# Designing a minibinder for the copper chaperone CopZ

An arginine rises from a strand of the copper chaperone CopZ, with hydrophobic isoleucines to one side and an acidic loop to the other. It offers a binder both a hydrocarbon stem to rest against and a charged tip that donates hydrogen bonds.

Target sequence: MIGIFKTNIRSHQEKQAMIQAITSSFTVASCHVDLDDCDRVLRIGDLQVAENIIIDFVQKQGFLCEVLE

Starting minibinder, 80 residues: SNYEEIEVEIKNVEVKGKIVSFKINGTPHIVSKKELREHVENLGFPDMELASLVYYHIIRAMKKGAPDEIRIIKYIPPAQ

This is the structural model for those sequences.
């Protein structure tokens, strides 16, 4: 399942830390943060868990997270 | 043995009520908003990263008005 989330991740350092945290904790085909996107989109390929699990995980790292609509 | 270059051109993203229409590499697609993610997942892209990027650009174009053209160029490693 494709996962696309709005976040407030703002720096390259925060991006790299989030990508590492997600790829270490979940099985995914890809994980990217688009810092140039106005919603700081977190984009996950082949997400195998419910979107709410990702939302809770990102929020525990200290960032806003919701499904991008 | 060489990386494959894949180009995905997305054009004419339009929303009419609950229906989204767009073209991918000249091929028209018409799908409900609710089924858009599944539709893109089933288009047969070589990896899920590319599929996710295509989906992202479509949903962005739905909200901000359609750009005239979006091009995605990806270098995909050979299958192993």
């Amino acid at each position: 399942m494709i996962g696309i989330f709005k976040t407030n991740i703002r720096s390259h350092q925060e991006k790299q830390a989030m990508i590492q945290a997600i790829t270490s904790s979940f099985t995914v085909a890809s994980c990217h943060v688009d810092l140039d996107d106005c919603d700081r989109v977190l984009r996950i390929g082949d997400l195998q868990v419910a979107e709410n699990i990702i939302i809770d995980f990102v929020q525990k790292q200290g960032f806003l997270c919701e499904v991008l609509e | 043995s060489n990386y494959e270059e894949i180009e995905v051109e997305i054009k004419n993203v339009e929303v009419k009520g609950k229906i989204v229409s767009f073209k991918i590499n000249g091929t028209p697609h018409i799908v409900s908003k609710k089924e858009l993610r599944e539709h893109v997942e089933n288009l047969g892209f070589p990896d899920m990263e590319l599929a996710s990027l295509v989906y992202y650009h479509i949903i962005r174009a739905m909200k901000k008005g359609a750009p005239d053209e979006i091009r995605i160029i990806k270098y995909i490693p050979p299958a192993q």

All structures and binding outcomes here are computed predictions, not experimental measurements.

The starting binder presents two helices. From the first, Arg37 and Glu41 meet the target's N-terminus. Along the second, Ser52, Leu53 and Tyr56 surround target Arg43, Tyr55 and Ile59 cover hydrophobic residues, and Arg60 faces the acidic loop. Each round mutates the best binder so far, called the reference, and is judged against it.

## Round 1: p.Arg37Met and p.Lys64Asp

The calculation disfavors p.Arg37Met with p.Lys64Asp. In the reference, binder Arg37 lies against target Ile2, hydrogen-bonds to its backbone and forms a salt bridge with target Glu51, while binder Lys64 has no lasting contact. The variant cannot be placed reliably. Methionine's lack of charge is a plausible cause, although the charge reversal at position 64 may contribute.

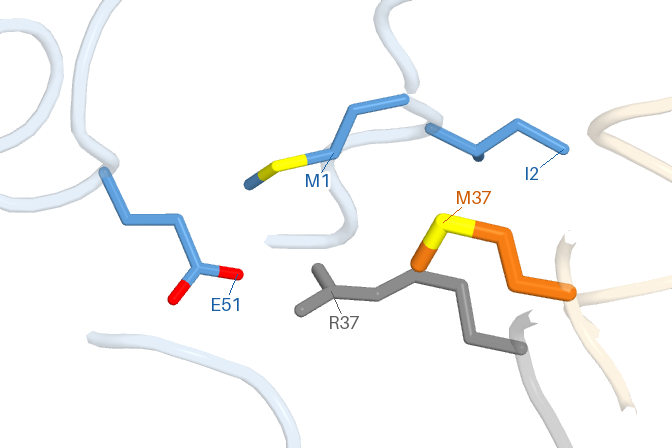
The p.Arg37Met site with target Met1, Ile2 and Glu51, showing the old side chain in gray, the new one in orange and target residues in blue. Only one of the repeated predictions is pictured each time, with dashes for its possible hydrogen bonds; the text follows the consensus of the predictions, so the two can differ.

## Round 2: p.Ala51Phe and p.Lys63Met

Together, p.Ala51Phe and p.Lys63Met are strongly disfavored. Beforehand, binder Ala51 only grazes target Ile2, and binder Lys63 only grazes target Leu68. No dependable complex emerges afterward. A phenyl ring may be too large for the alanine's space, but this pairing cannot separate the two effects.

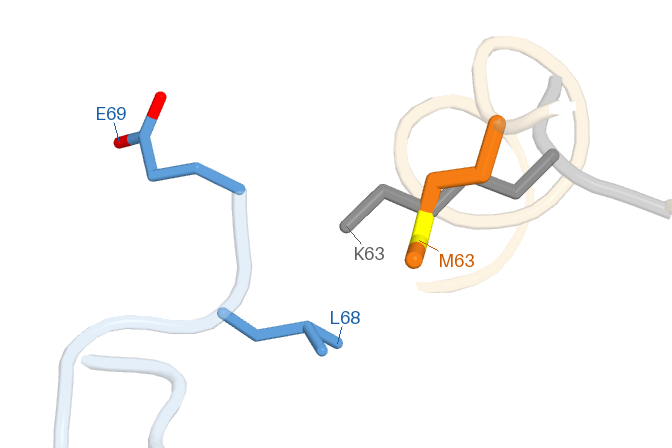
The p.Lys63Met site beside target Leu68 and Glu69.

## Round 3: p.Arg37Glu and p.Glu49Gln

The combination of p.Arg37Glu and p.Glu49Gln is heavily disfavored. Its binding geometry is uncertain, so we reason from the reference. Binder position 37 now brings a negative charge toward target Glu51, which could turn attraction into repulsion. Binder Glu49, which touches target Ser30 and hydrogen-bonds to target His32, loses its charge at the same time.

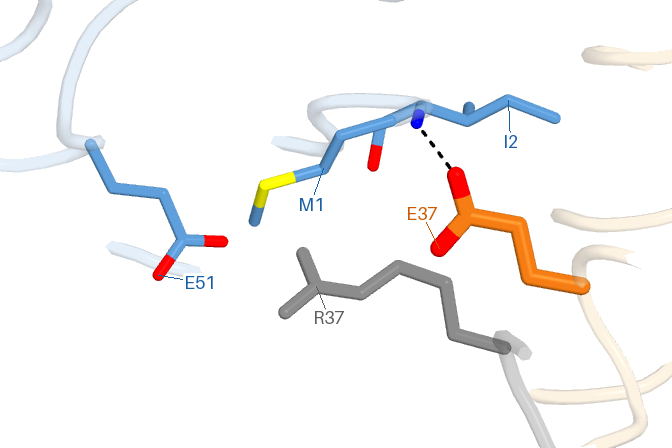
The p.Arg37Glu site with target Met1, Ile2 and Glu51.

## Round 4: p.Arg60Tyr

On its own, p.Arg60Tyr is strongly disfavored. Binder Arg60 forms salt bridges with Asp37 and Asp39 in the target's acidic loop, and the tyrosine variant finds no convincing placement. A neutral ring cannot balance neighboring carboxylates, which suggests that charge matters here.

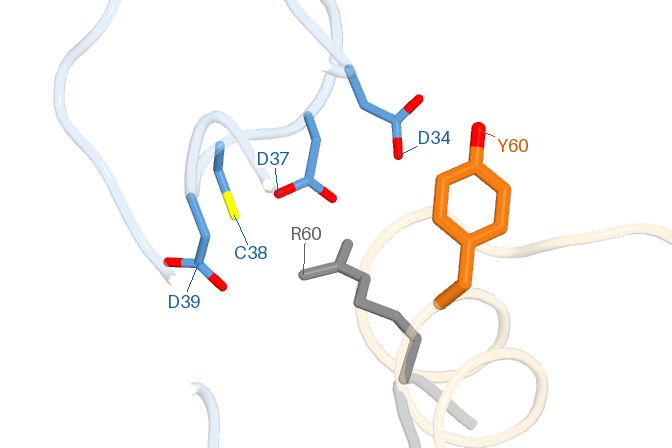
The p.Arg60Tyr site with target Asp34, Asp37, Cys38 and Asp39.

## Round 5: p.Glu49Asp and p.Tyr55Lys

The variant with p.Glu49Asp and p.Tyr55Lys is disfavored by a wide margin. Aspartate shortens the binder's reach toward target Ser30 and His32, while lysine puts a charge where tyrosine covered target Ile2 and Ile4. Either could be costly, and there is no trustworthy model of the new contacts.

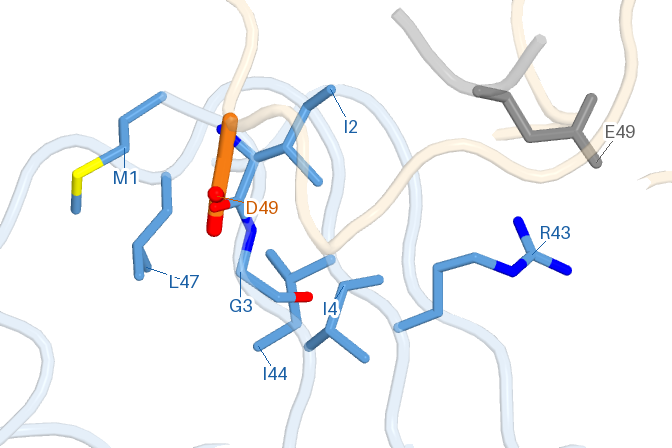
The p.Glu49Asp site, with the variant laid onto the reference pose, and target residues including Ile2, Arg43 and Ile44.

## Round 6: p.Arg60Asn and p.Lys63His

Pairing p.Arg60Asn with p.Lys63His is disfavored. Asparagine is short and neutral, so it cannot reproduce the salt bridges to target Asp37 and Asp39. That loss is the likeliest explanation, but the complex is poorly defined, and the effect of histidine near target Leu68 remains unknown.

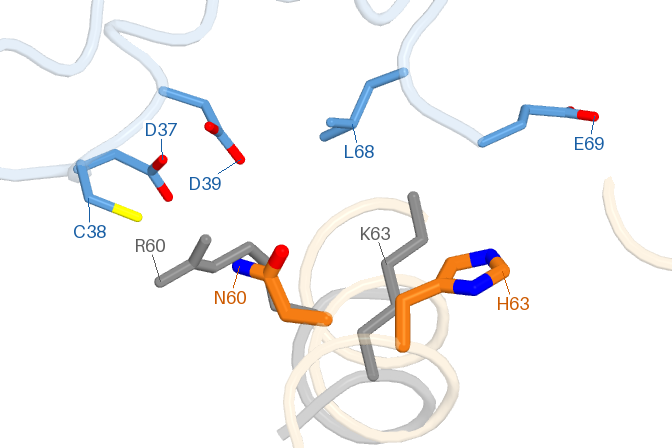
The p.Arg60Asn and p.Lys63His sites with target Asp37, Asp39, Leu68 and Glu69.

## Round 7: p.Met48Glu and p.Ala51Gly

With p.Met48Glu and p.Ala51Gly, the design is disfavored. Binder Met48 rests on target Gly45 and Asp46, whereas the glutamate contacts target Ala29 instead. Glycine, like alanine, just brushes target Ile2, and binder Ile59 loses touch with target Leu68. An acid may be unwelcome near target Asp46, and flexible glycine may loosen the second helix.

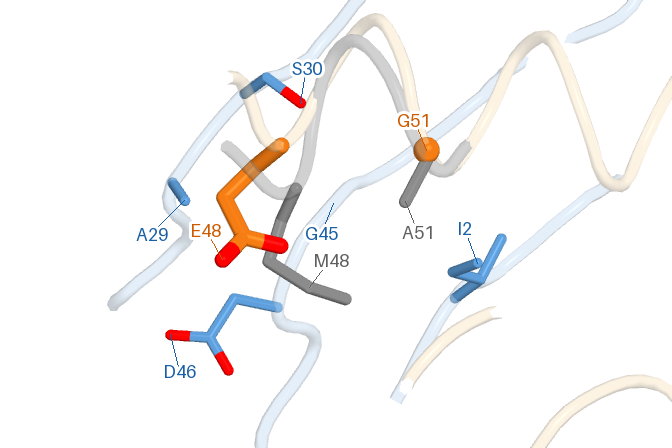
The p.Met48Glu and p.Ala51Gly sites with target Ile2, Ala29, Gly45 and Asp46.

## Round 8: p.Glu41Asp and p.Ser52Gln

Given p.Glu41Asp plus p.Ser52Gln, the calculation strongly disfavors the design. In the reference, binder Glu41 lies along target Met1 and Ile2, bonding to the latter's backbone. Binder Ser52 nestles against target Ile2 and Arg43 and hydrogen-bonds to the arginine. The variant has no reliable pose, so we can only infer that aspartate falls short or that glutamine crowds a tight spot.

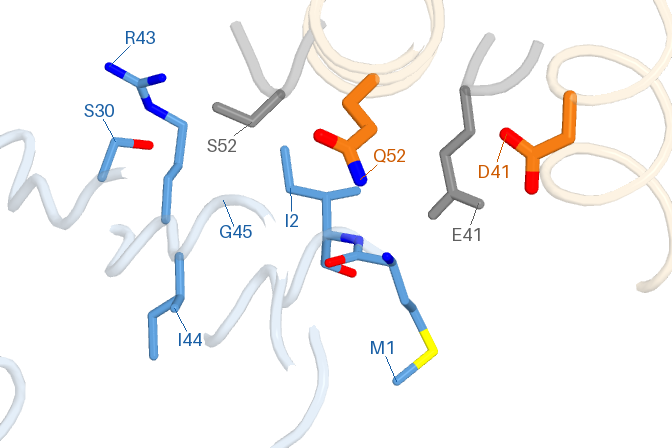
The p.Ser52Gln and p.Glu41Asp sites with target Met1, Ile2, Ser30 and Arg43.

## Round 9: p.Arg60Lys and p.Lys63Met

The mutations p.Arg60Lys and p.Lys63Met are favored by the calculation as a pair, and both enter the reference. Binder Lys60 keeps the salt bridges to target Asp37 and Asp39, while binder Met63 settles against target Leu68 and Glu69, where lysine made little contact. Elsewhere, binder Tyr56 gains a hydrogen bond to target Asp34, and binder Ile59 leaves target Ile4.

Retained charge and added hydrophobic contact make a reasonable explanation, though neither mutation is tested alone. Since methionine is acceptable here, suspicion for round 2 shifts toward the phenylalanine.

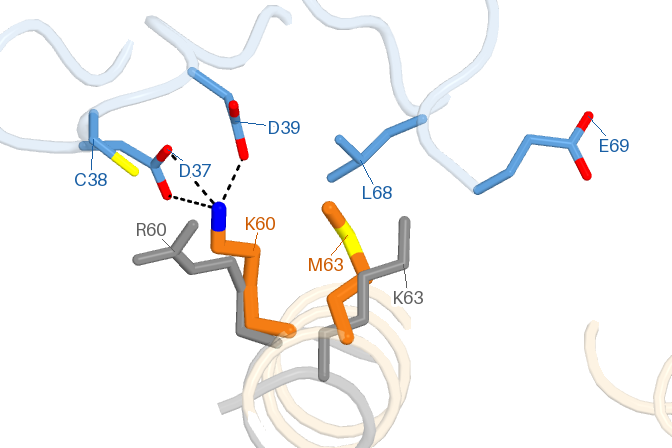
The p.Arg60Lys and p.Lys63Met sites with target Asp37, Asp39, Leu68 and Glu69.

## Round 10: p.Tyr55Met

The calculation is essentially indifferent to p.Tyr55Met, so the reference stays. Methionine keeps the tyrosine's contact with target Ile2 but gives up target Ile4, which binder Ile59 picks up. Binder Arg37 also loses its hydrogen bond to the target Ile2 backbone. The aromatic ring appears dispensable when a hydrophobic side chain takes its place.

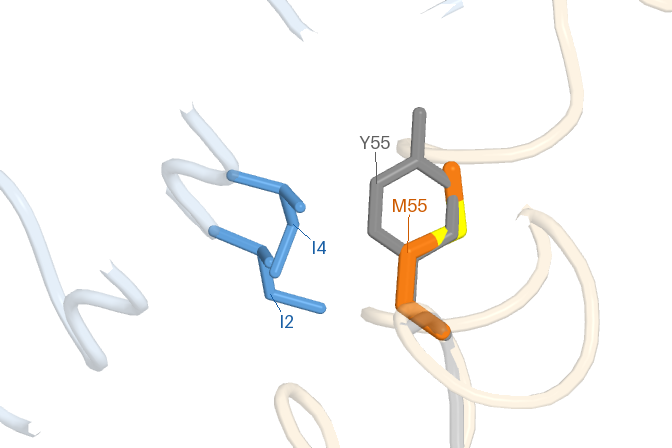
The p.Tyr55Met site beside target Ile2 and Ile4.

## Round 11: p.Leu53Ile and p.Tyr55Trp

Introducing p.Leu53Ile and p.Tyr55Trp is disfavored. Both positions keep their partners: target Arg43 for the isoleucine, target Ile2 and Ile4 for the tryptophan. Binder Ile59 regains target Ile4, but binder Tyr56 no longer leans on target Arg43. Extra bulk or altered branching may disturb the fit around that arginine.

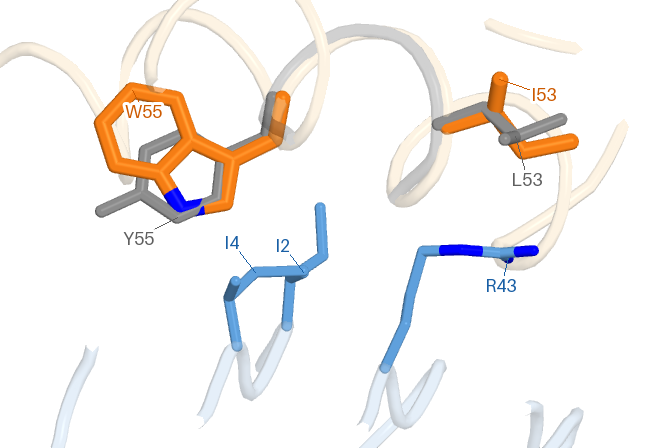
The p.Tyr55Trp and p.Leu53Ile sites with target Ile2, Ile4 and Arg43.

## Round 12: p.Pro46Val and p.Tyr55Val

Together, p.Pro46Val and p.Tyr55Val are favored and carried forward. Binder position 46, in a loop, makes no persistent target contact as either residue. Binder Val55 touches target Ile2 without reaching Ile4.

The first helix changes partners as well. Binder Arg37 moves its hydrogen bond from the backbone of target Ile2 to that of Leu68. Binder Glu41 moves its bond from the backbone of target Ile2 to that of Met1, and now sits near the like charge of target Asp46. A compact valine at 55 may permit this rearrangement, but the loop mutation could also be responsible.

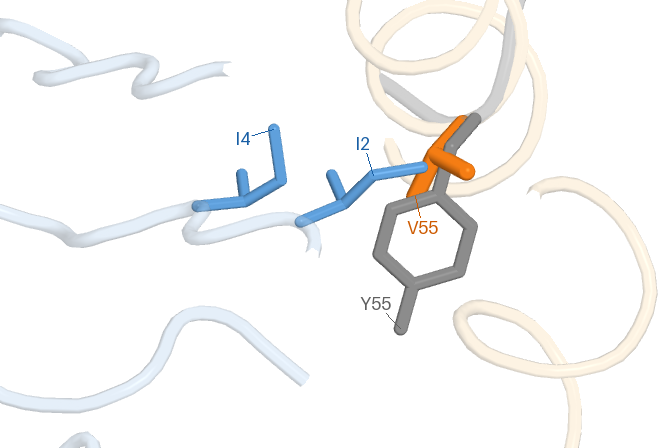
The p.Tyr55Val site beside target Ile2 and Ile4.

## Round 13: p.Arg37Val and p.Tyr56Val

The pair p.Arg37Val and p.Tyr56Val is heavily disfavored. Valine can supply neither binder Arg37's salt bridge to target Glu51 nor its bond to the target Leu68 backbone. It also lacks the ring and hydroxyl of binder Tyr56, which covers target Val41 and Asp37 and hydrogen-bonds to the aspartate. No clear binding mode remains, perhaps because both helices lose polar anchors at once.

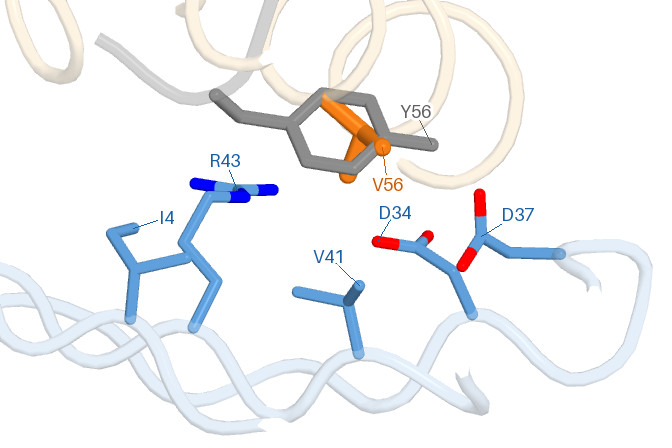
The p.Tyr56Val site with target Ile4, Asp34, Asp37, Val41 and Arg43.

## Round 14: p.Ser52Val

The single mutation p.Ser52Val is strongly disfavored. Valine still touches target Ile2 and Arg43, but the hydrogen bond to the arginine disappears. Binder Arg37 and Val40 make new contacts with target Ile2, while binder Met48 leaves it and binder Glu41 loses its bond to target Met1. Taken with round 8, this suggests that the position needs a side chain both small and polar.

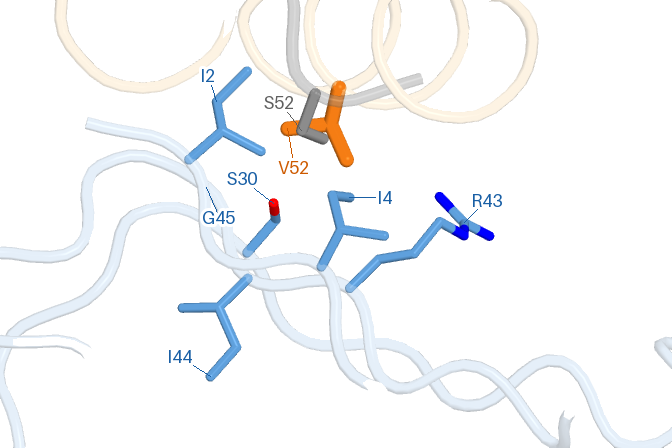
The p.Ser52Val site with target residues including Ile2, Ser30 and Arg43.

## Round 15: p.Lys60Leu

The calculation sharply disfavors p.Lys60Leu. Leucine offers only hydrocarbon where lysine paired with target Asp37 and Asp39, and the variant cannot be positioned with confidence. Every neutral replacement tried here has lost ground, which supports a need for positive charge.

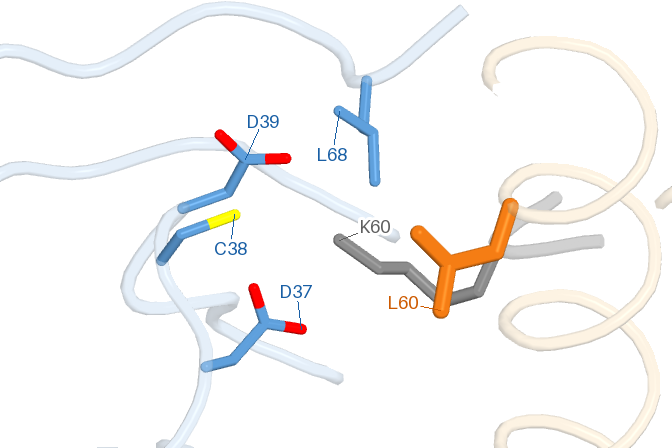
The p.Lys60Leu site with target Asp37, Cys38, Asp39 and Leu68.

## Round 16: p.Ile70Thr

On its own, p.Ile70Thr is favored and joins the reference. This binder loop position has no stable target contact before or after. Elsewhere, binder Glu49 gains a hydrogen bond to target Ser30 and a salt bridge with target Arg43. These could strengthen predicted binding, but the contacts do not explain how the threonine brings them about.

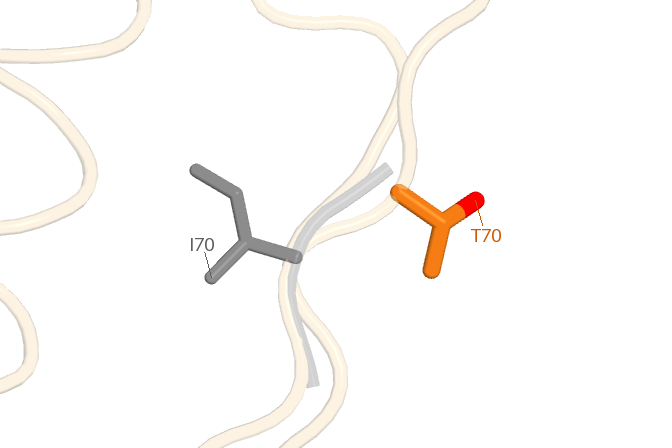
The p.Ile70Thr site, with the old binder laid onto the new pose and no target residue near enough to draw.

## Round 17: p.Arg37Phe and p.Glu49His

Combining p.Arg37Phe and p.Glu49His is strongly disfavored. Binder Phe37 rests on target Ile4 and forms a backbone-to-backbone hydrogen bond with target Ile2, but the arginine's links to target Glu51 and Leu68 are gone. Binder His49 still touches target Ser30, without the hydrogen bond to it or the salt bridge to target Arg43. New contacts elsewhere, such as binder Val40 against target Ile2, apparently cannot replace the lost charge pairs.

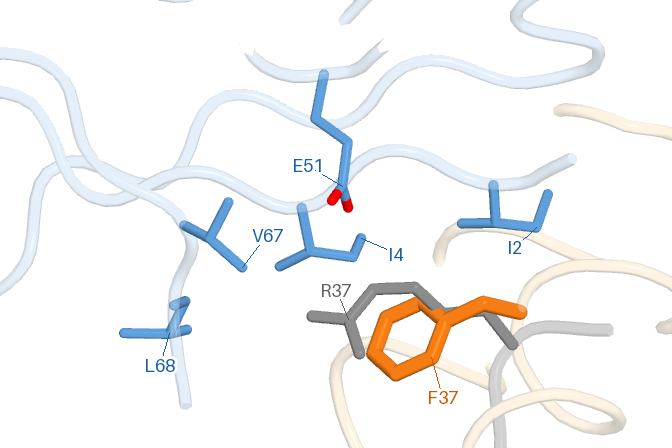
The p.Arg37Phe site with target Ile2, Ile4, Glu51, Val67 and Leu68.

## The resulting design

The best design is the reference from round 16, carrying p.Pro46Val, p.Tyr55Val, p.Arg60Lys, p.Lys63Met and p.Ile70Thr. The calculation strongly favors it over the start and models its interface with confidence.

Final sequence: SNYEEIEVEIKNVEVKGKIVSFKINGTPHIVSKKELREHVENLGFVDMELASLVVYHIIKAMMKGAPDETRIIKYIPPAQ

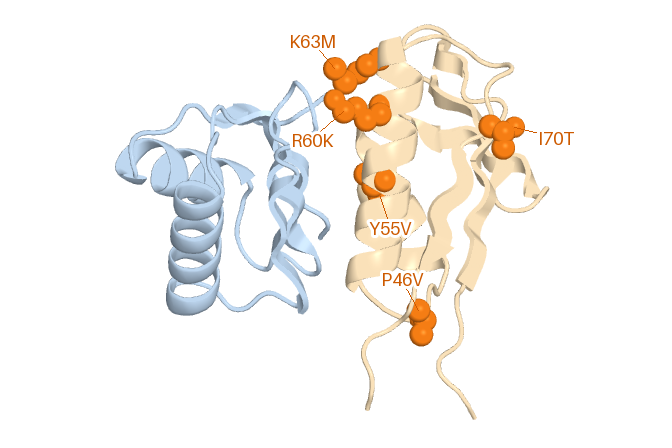
The whole final complex, with the target pale blue, the binder pale orange and side chains that differ from the start as orange spheres.

## What CopZ asks of a binder

The predictions most clearly favor two binder features, each tested by single mutations: a positive side chain at 60, facing target Asp37 and Asp39, and a small hydrogen-bonding serine at 52, beside target Arg43. Binder Glu49, Leu53 and Tyr56 complete the arginine's surroundings with an opposite charge, an aliphatic surface and an aromatic ring, while binder Arg37 pairs with target Glu51. Keeping these is also favored, though that evidence comes from paired mutations.

Over target Ile2, Ile4 and Leu68, the favored design places the hydrophobic binder residues Met48, Val55, Ile59 and Met63, with no ring required at 55. Binder loops deserve attention too, as threonine at 70 is favored without steady target contact.

The predictions argue against neutral residues at binder position 60 and against losing the hydroxyl at 52. More tentatively, they discourage removing the charges at 37 and 49, placing an acid at 48, using phenylalanine or glycine at 51, and putting lysine or tryptophan at 55.